Reshaping a nanobody against a DjlA domain protein

The starting design was a 121-residue nanobody set against a largely helical target, the co-chaperone DjlA N-terminal domain-containing protein from a Deltaproteobacteria bacterium. All structures and binding outcomes here were computed, not measured.

Target sequence: MQIDNIQLMAIIMQVLGVDGNLTDDEIEAIEGEAMLLGIDDKGFKKVINLINKTEDAKDILKGIDAFDEKLFTMQEIYKVLHSKNKISKLEREAAEWIRESLKLSDKVAKRLETIVKKMKKLSSELDALYSQCKI

Starting nanobody: EVQLVESGGGLVQAGGFLRLSCELRGSIFDTLSSAWFRQAPGKEREFVAGMGAFPVYAEFVKGRFTISRDNAKSTVYLQMSSLKPEDTAIYFCARLGIKRTGGRLSLFTYWGRGTQVTVSS

Predicted complex (target, then binder):
Amino acid sequence: MQIDNIQLMAIIMQVLGVDGNLTDDEIEAIEGEAMLLGIDDKGFKKVINLINKTEDAKDILKGIDAFDEKLFTMQEIYKVLHSKNKISKLEREAAEWIRESLKLSDKVAKRLETIVKKMKKLSSELDALYSQCKI
Amino acid sequence: EVQLVESGGGLVQAGGFLRLSCELRGSIFDTLSSAWFRQAPGKEREFVAGMGAFPVYAEFVKGRFTISRDNAKSTVYLQMSSLKPEDTAIYFCARLGIKRTGGRLSLFTYWGRGTQVTVSS
Repeated sequence: MQIDNIQLMAIIMQVLGVDGNLTDDEIEAIEGEAMLLGIDDKGFKKVINLINKTEDAKDILKGIDAFDEKLFTMQEIYKVLHSKNKISKLEREAAEWIRESLKLSDKVAKRLETIVKKMKKLSSELDALYSQCKI
Repeated sequence: EVQLVESGGGLVQAGGFLRLSCELRGSIFDTLSSAWFRQAPGKEREFVAGMGAFPVYAEFVKGRFTISRDNAKSTVYLQMSSLKPEDTAIYFCARLGIKRTGGRLSLFTYWGRGTQVTVSS
């Protein structure tokens, strides 16, 4: 897979910060995703620089052309959105704008989001099992 | 010192238009997104439009407003058209600043003092 991790992080942060505010849950989600993507402090500066230099909104998606790249982009967006207590209407609209701009079909994206939710549920069940030993 | 300065508000008749400006003055900081909010008397402040790399609008905007920016001037704009009396409010700009040090995020929001928009019927 050939997606630029700086670019991917920029996309995710734009979805989460769309209303000009970030909750504690969203901050944790961003920190977790940055860790997963291997983004250190210098990389994070590049993320913000990319966001600030973008003139045309679609340019943040430039180069995401292959089907698996589009899937992975939406998978990471949905994963971060579903890691939070709730998904705002504005965040939903931002994610939908990205899906449409990538030209990923609604049917595929809905299936993908369902899969992401199931993976989160299974992970939570596993965590709960491990936590029983500490009670 | 960081300051957000709104301008361009005023009195306009229904169906009219205004362009609000928000200039960042003082120390430059990394901005994740810029946004416009509004607050009518007795009501809670509500989101109008936001922009980082792409714009997002509240449902009630419905294509009547456009957010844009001029990075060279450190300025964010809200072009308002087809104005309605219900749009009467104080309009605030906001910038969500972000900094990461040692793997930890620090967020800070700066608010302008607001500019009054009054739409007469």

Residues are numbered sequentially along each chain. Of the nanobody's three binding loops, CDR1 lay against target Met13, Lys45 and Ile48, while CDR2 reached Gln14, Val18 and Trp97. CDR3 covered the target loop around Gly20 and a hydrophobic patch including Ile27, Ile30 and Phe44. Each variant was made from the best design so far and compared with it.

Ala53Leu+Leu107Phe was predicted to be affinity-neutral and was set aside. In CDR2, Leu53 kept alanine's backbone hydrogen bond to target Gln14 and additionally reached Ile51. In CDR3, Phe107 touched target Leu22 and Ile27 just as leucine had, so the ring found no new partner. Elsewhere, binder Glu59 lost its salt bridge to target Lys89.

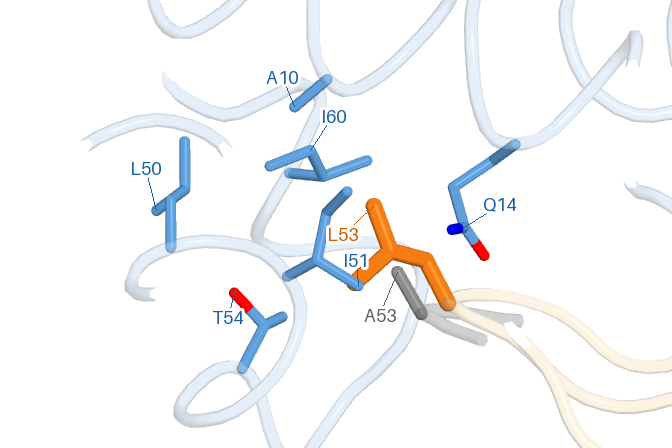
Ala53Leu near target Gln14, Ile51, Thr54 and Ile60, with the old side chain gray, the new one orange and target residues blue. Dashes in these pictures mark polar contacts in a single prediction; the text goes by what most predictions agree on, which may be fewer bonds.

With Thr31Ile+Gly102Asn, the modelled interaction was essentially unaffected, and the starting design stayed. CDR1 position 31 bonded to target Asn52 through its backbone, which isoleucine could do as well as threonine. In CDR3, Asn102 gave up glycine's backbone hydrogen bond to target Asp41.

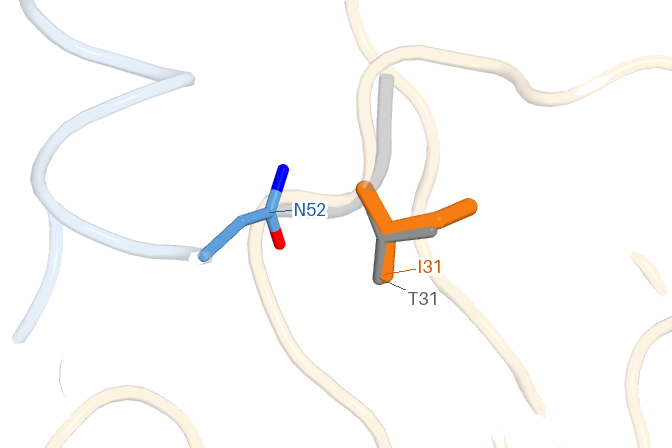
Thr31Ile beside target Asn52.

The predicted affinity of Thr31Tyr+Leu32Trp trailed that of the starting design. Thr31 had bonded to target Asn52, and Leu32 had rested on target Met13 and Leu22. Two adjacent aromatics may have crowded CDR1, but neither could be placed reliably, so that explanation is tentative.

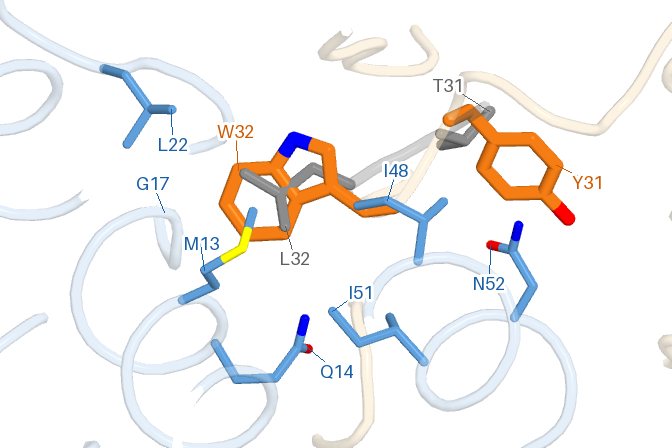
Thr31Tyr+Leu32Trp with target Met13, Gln14, Leu22 and Asn52.

The Thr31Ile+Phe54Val variant was predicted to bind far better and became the best design so far. Ile31 kept the backbone bond to target Asn52. In CDR2, Phe54 had spread across target Gln14, Ala57, Ala94, Trp97 and Ile98. Valine touched only Gln14 and Trp97 but gained a backbone hydrogen bond to Gln14, and binder Val56 now reached target Ala94. A smaller side chain may have let the loop sit more favorably, although this pair alone could not assign the credit.

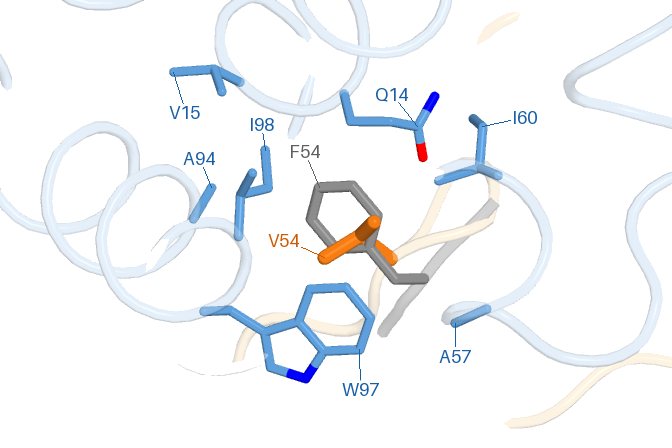
Phe54Val among target Gln14, Ala57, Ala94 and Trp97.

Ala53Leu+Arg100Phe appeared beneficial to predicted binding, and both substitutions were carried forward. Leu53 extended beyond target Thr54 to Ala57 and Ile60. In CDR3, Arg100 had formed a salt bridge with target Asp41 and a hydrogen bond to the Ile39 backbone. Phenylalanine traded these for packing against target Glu31, Ala34 and Asp40 while staying on Phe44. Either substitution could have helped by burying more nonpolar surface.

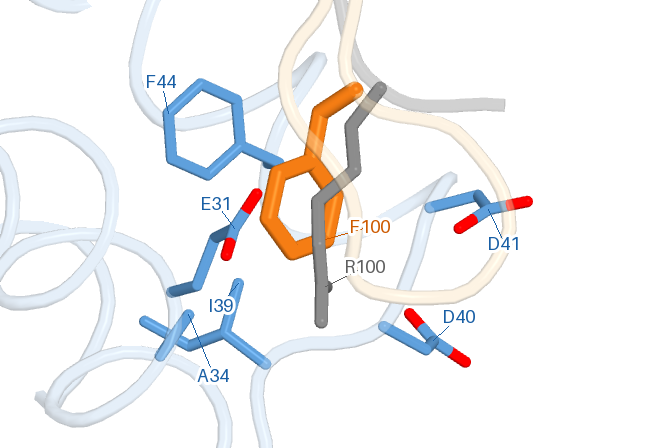
Arg100Phe with target Glu31, Ala34, Asp41 and Phe44.

Val56Met+Gly103Ser was computed to be strongly affinity-reducing. Val56 in CDR2 had sat against target Val18 and Leu90, whereas the longer methionine left Leu90 and lay against Val18, Glu93 and Ala94. Position 103 only grazed the target either way. A poorer fit at 56 or the loss of glycine's flexibility in CDR3 could have been responsible.

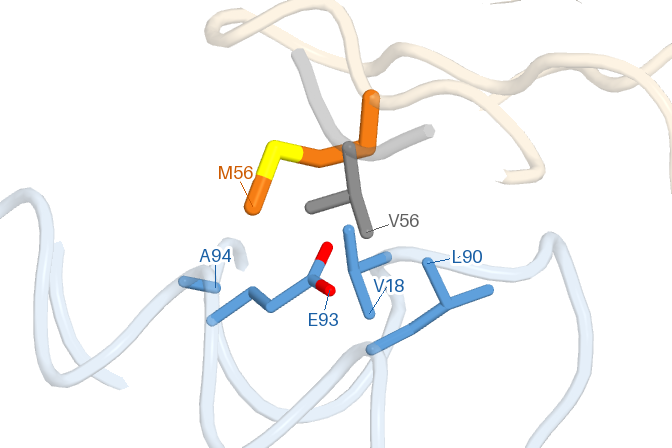
Val56Met with target Val18, Leu90, Glu93 and Ala94.

With Leu105Trp, the modelled interaction suffered badly. Leu105 in CDR3 had nestled among target Ile27, Ile30 and Phe44 while its backbone bonded to Glu31. Tryptophan touched Glu31 and Phe44 but lost both isoleucines and the hydrogen bond, suggesting that its rigid ring was too large for the site.

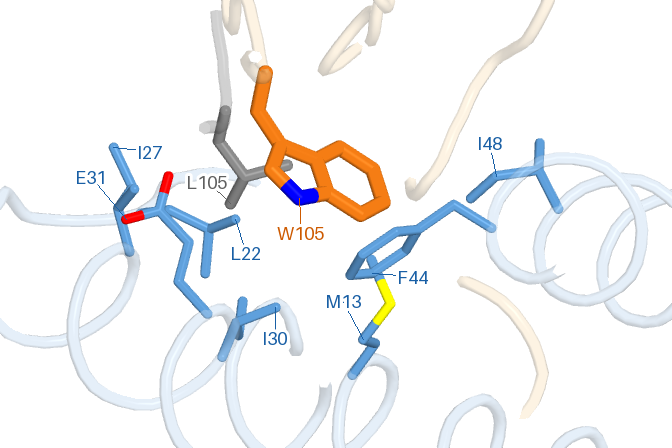
Leu105Trp among target Ile27, Ile30, Glu31 and Phe44.

The expected affinity of Leu105Ser fell far below that of the best design so far. Serine preserved the backbone bond to target Glu31 but reached none of Ile27, Ile30 or Phe44. The bond was apparently not enough without a hydrophobic side chain to cover the patch.

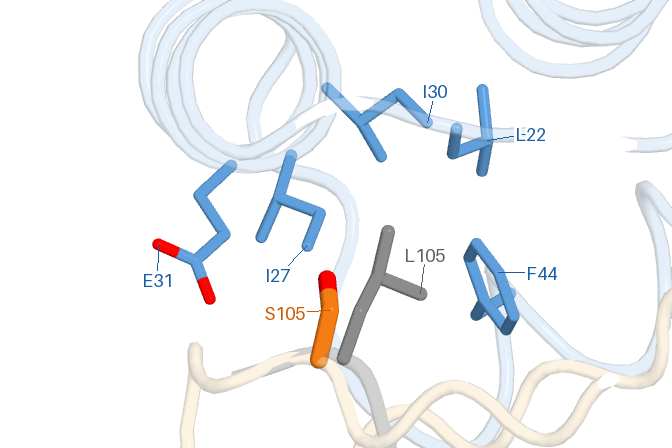
Leu105Ser with target Ile27, Ile30, Glu31 and Phe44.

The Ile98Leu+Phe100Tyr variant was predicted to bind worse. In CDR3, Leu98 retained isoleucine's contacts with target Phe44 and Ile48. Tyr100 stayed on target Ala34 and Phe44 but lost Glu31 and Asp40. The added hydroxyl may have shifted the ring, though altered branching at 98 could also have mattered.

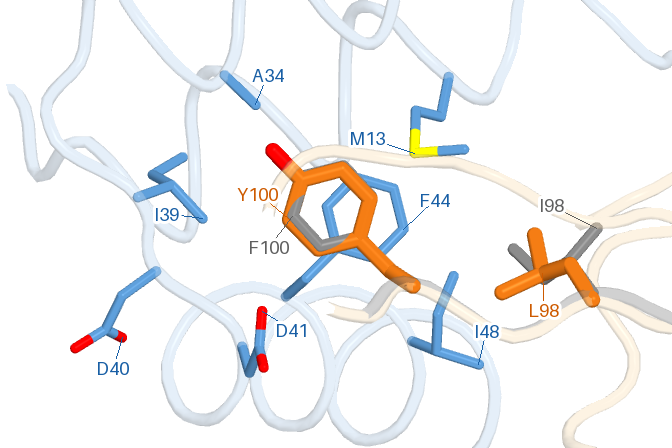
Ile98Leu+Phe100Tyr near target Ala34, Asp40, Phe44 and Ile48.

Leu53Trp+Leu105Met appeared highly detrimental to computed binding. Met105 kept all of leucine's contacts. Trp53 left target Thr54 and reached Trp97 and Ile98, and binder residues 53 and 54 both lost their backbone bonds to target Gln14. This suggested that the bulky ring displaced CDR2, without ruling out a cost from methionine.

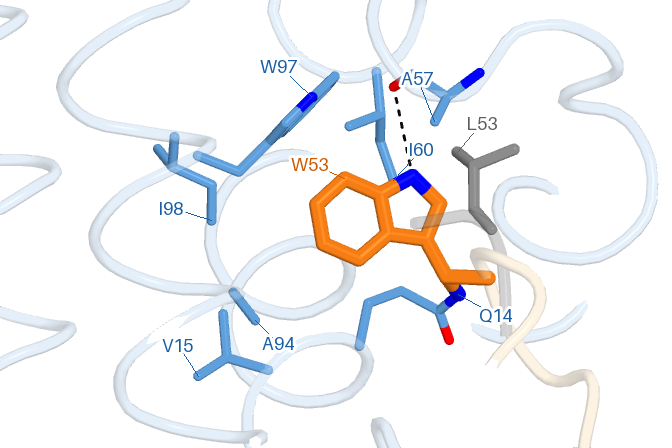
Leu53Trp among target Gln14, Ile60, Trp97 and Ile98.

Leu105Pro+Thr109Val was predicted to reduce affinity sharply. Proline, which has no backbone amide hydrogen to donate, lost the bond to target Glu31 along with the packing on Ile30 and Phe44. CDR3 position 109 merely brushed the target before and after, making proline the likelier cause.

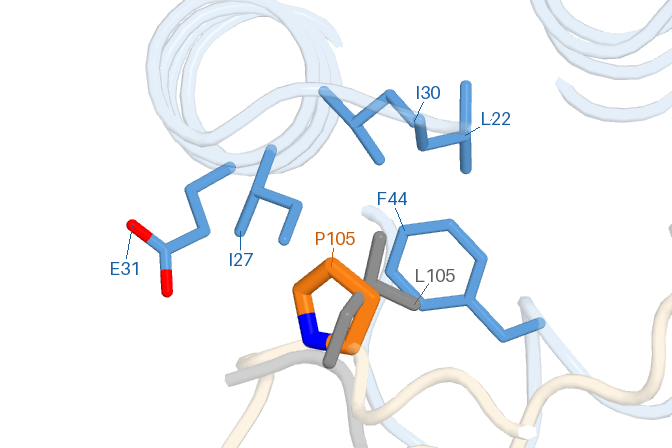
Leu105Pro beside target Ile27, Ile30, Glu31 and Phe44.

With Asp30Val+Val56Ile, the computed interaction suffered heavily. In CDR1, Val30 stayed on target Ile48 but could not replace aspartate's salt bridge to Lys45. Ile56 kept target Val18 and Leu90 and also touched Glu93 and Ala94, while binder Val54 lost hold of target Gln14. Both the missing charge and the extra bulk were plausible causes.

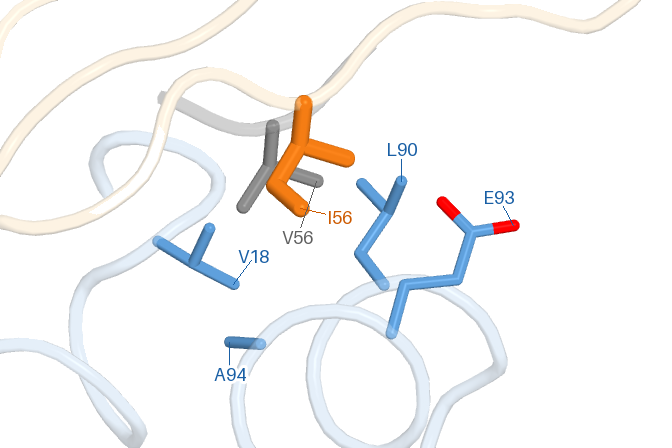
Val56Ile with target Val18, Leu90, Glu93 and Ala94.

The predicted affinity of Val54Phe trailed that of the best design so far. Restoring phenylalanine kept target Trp97 and added Ala57, but cost this residue its packing and backbone bond with Gln14. This single reversal showed that valine itself was favored, probably because it let CDR2 settle against target Gln14.

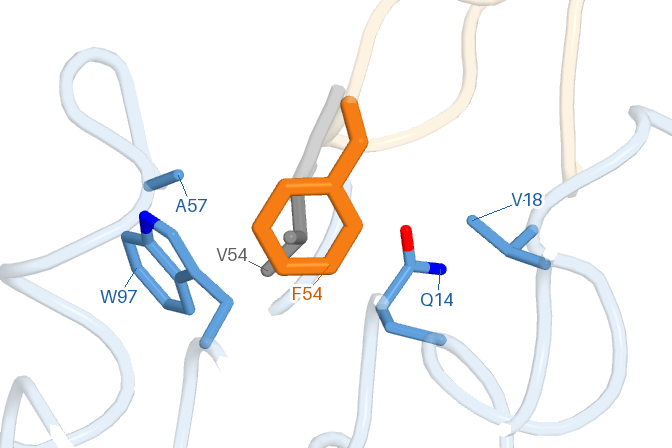
Val54Phe near target Gln14, Ala57 and Trp97.

The Gly102Asn+Thr109Glu variant was expected to bind worse. Asn102 kept the backbone bond to target Asp41 this time, and Glu109 only skimmed target Asn21. Binder Val54 and Phe100 lost some packing, but contacts at the substituted positions did not explain the result.

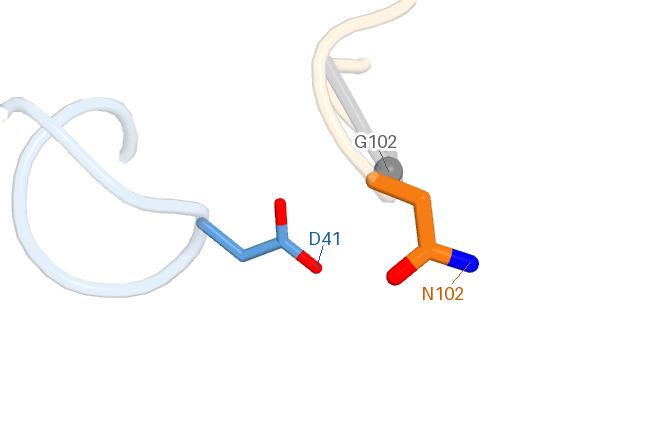
Gly102Asn beside target Asp41.

Gly50Ser appeared very harmful to modelled binding. This CDR2 glycine had scarcely met target Val18, and serine added a hydrogen bond to that residue's backbone. However, binder Ser33 lost its bond to target Gly17, and binder Val54 came away from target Gln14. Making room for even a small side chain seems to have cost more than the new bond returned.

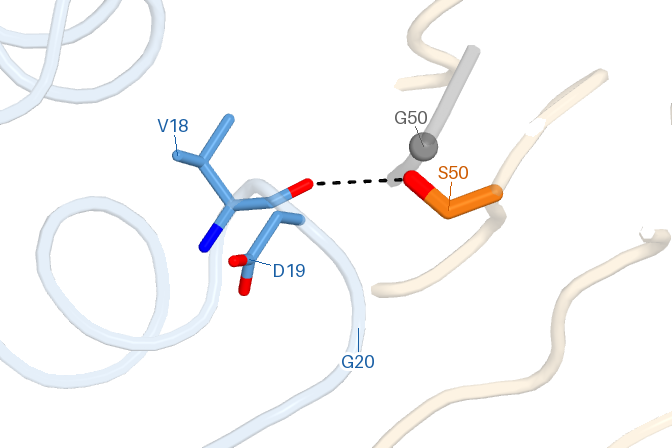
Gly50Ser next to target Val18, Asp19 and Gly20.

Leu96Asn+Arg104Asn was computed to be affinity-reducing. In CDR3, Leu96 had lain along target Gly20, Asn21 and Leu22, and Arg104 had formed a salt bridge with target Glu31. Asparagine, polar but uncharged, replaced neither interaction, and either loss could have mattered.

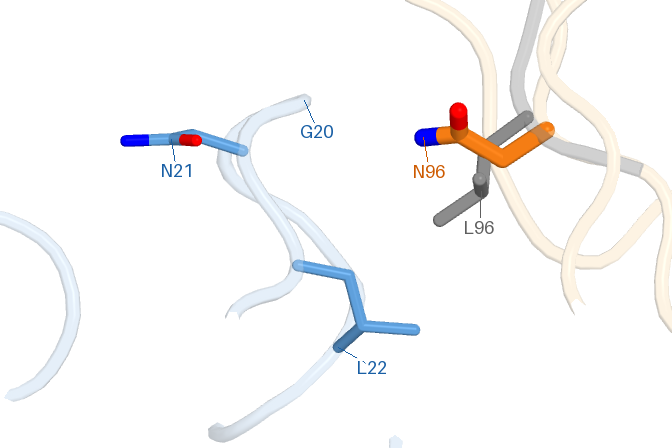
Leu96Asn with target Gly20, Asn21 and Leu22.

With Leu107Ser, the predicted interaction benefited, and the substitution was kept. Serine largely gave up leucine's packing on target Leu22 and Ile27. Meanwhile, binder Leu96 reached target Gly17, and binder Thr109 gained a hydrogen bond to the backbone of target Gly20. Less bulk at 107 may have let neighboring parts of CDR3 fit this loop more closely.

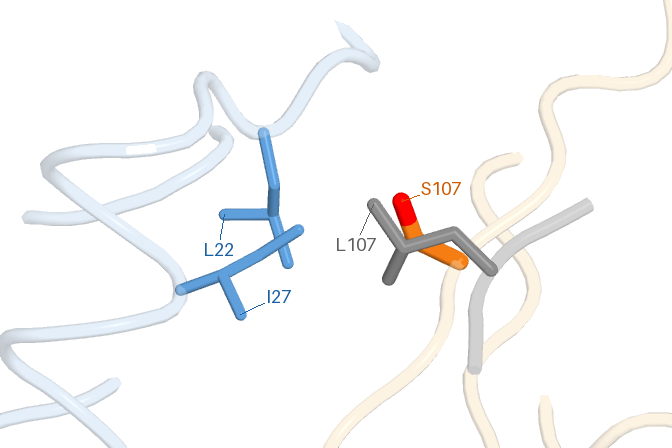
Leu107Ser beside target Leu22 and Ile27.

The best design overall carried Thr31Ile+Ala53Leu+Phe54Val+Arg100Phe+Leu107Ser. It was predicted to bind far better than the starting nanobody, and its interface was modelled with confidence.

Final nanobody: EVQLVESGGGLVQAGGFLRLSCELRGSIFDILSSAWFRQAPGKEREFVAGMGLVPVYAEFVKGRFTISRDNAKSTVYLQMSSLKPEDTAIYFCARLGIKFTGGRLSSFTYWGRGTQVTVSS

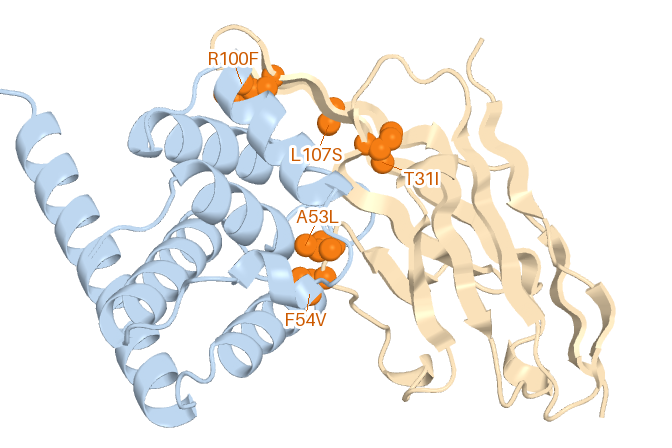
The final complex, with the target pale blue, the binder pale orange and the substituted side chains as orange spheres.

Against this target, the predictions favored a CDR2 whose backbone could bond to target Gln14, with leucine at binder position 53, compact valines at 54 and 56, and glycine at 50. In CDR3, they favored Leu105 on the target's Ile27, Ile30 and Phe44 patch, flanked by binder Ile98 and Phe100, with Leu96 along the target loop and a small serine at 107. Binder Asp30 supplied a complementary charge for target Lys45. The evidence was cleanest at binder positions 50, 54, 105 and 107, each of which was changed alone.

The predictions argued against phenylalanine at 54, serine at 50, and either an oversized or a small polar residue at 105. Paired substitutions also cast doubt on large aromatics at 31, 32 and 53, extra bulk at 56 and proline at 105. Overall, they favored side chains that covered the target's hydrophobic patches while leaving room for the surrounding backbone hydrogen bonds.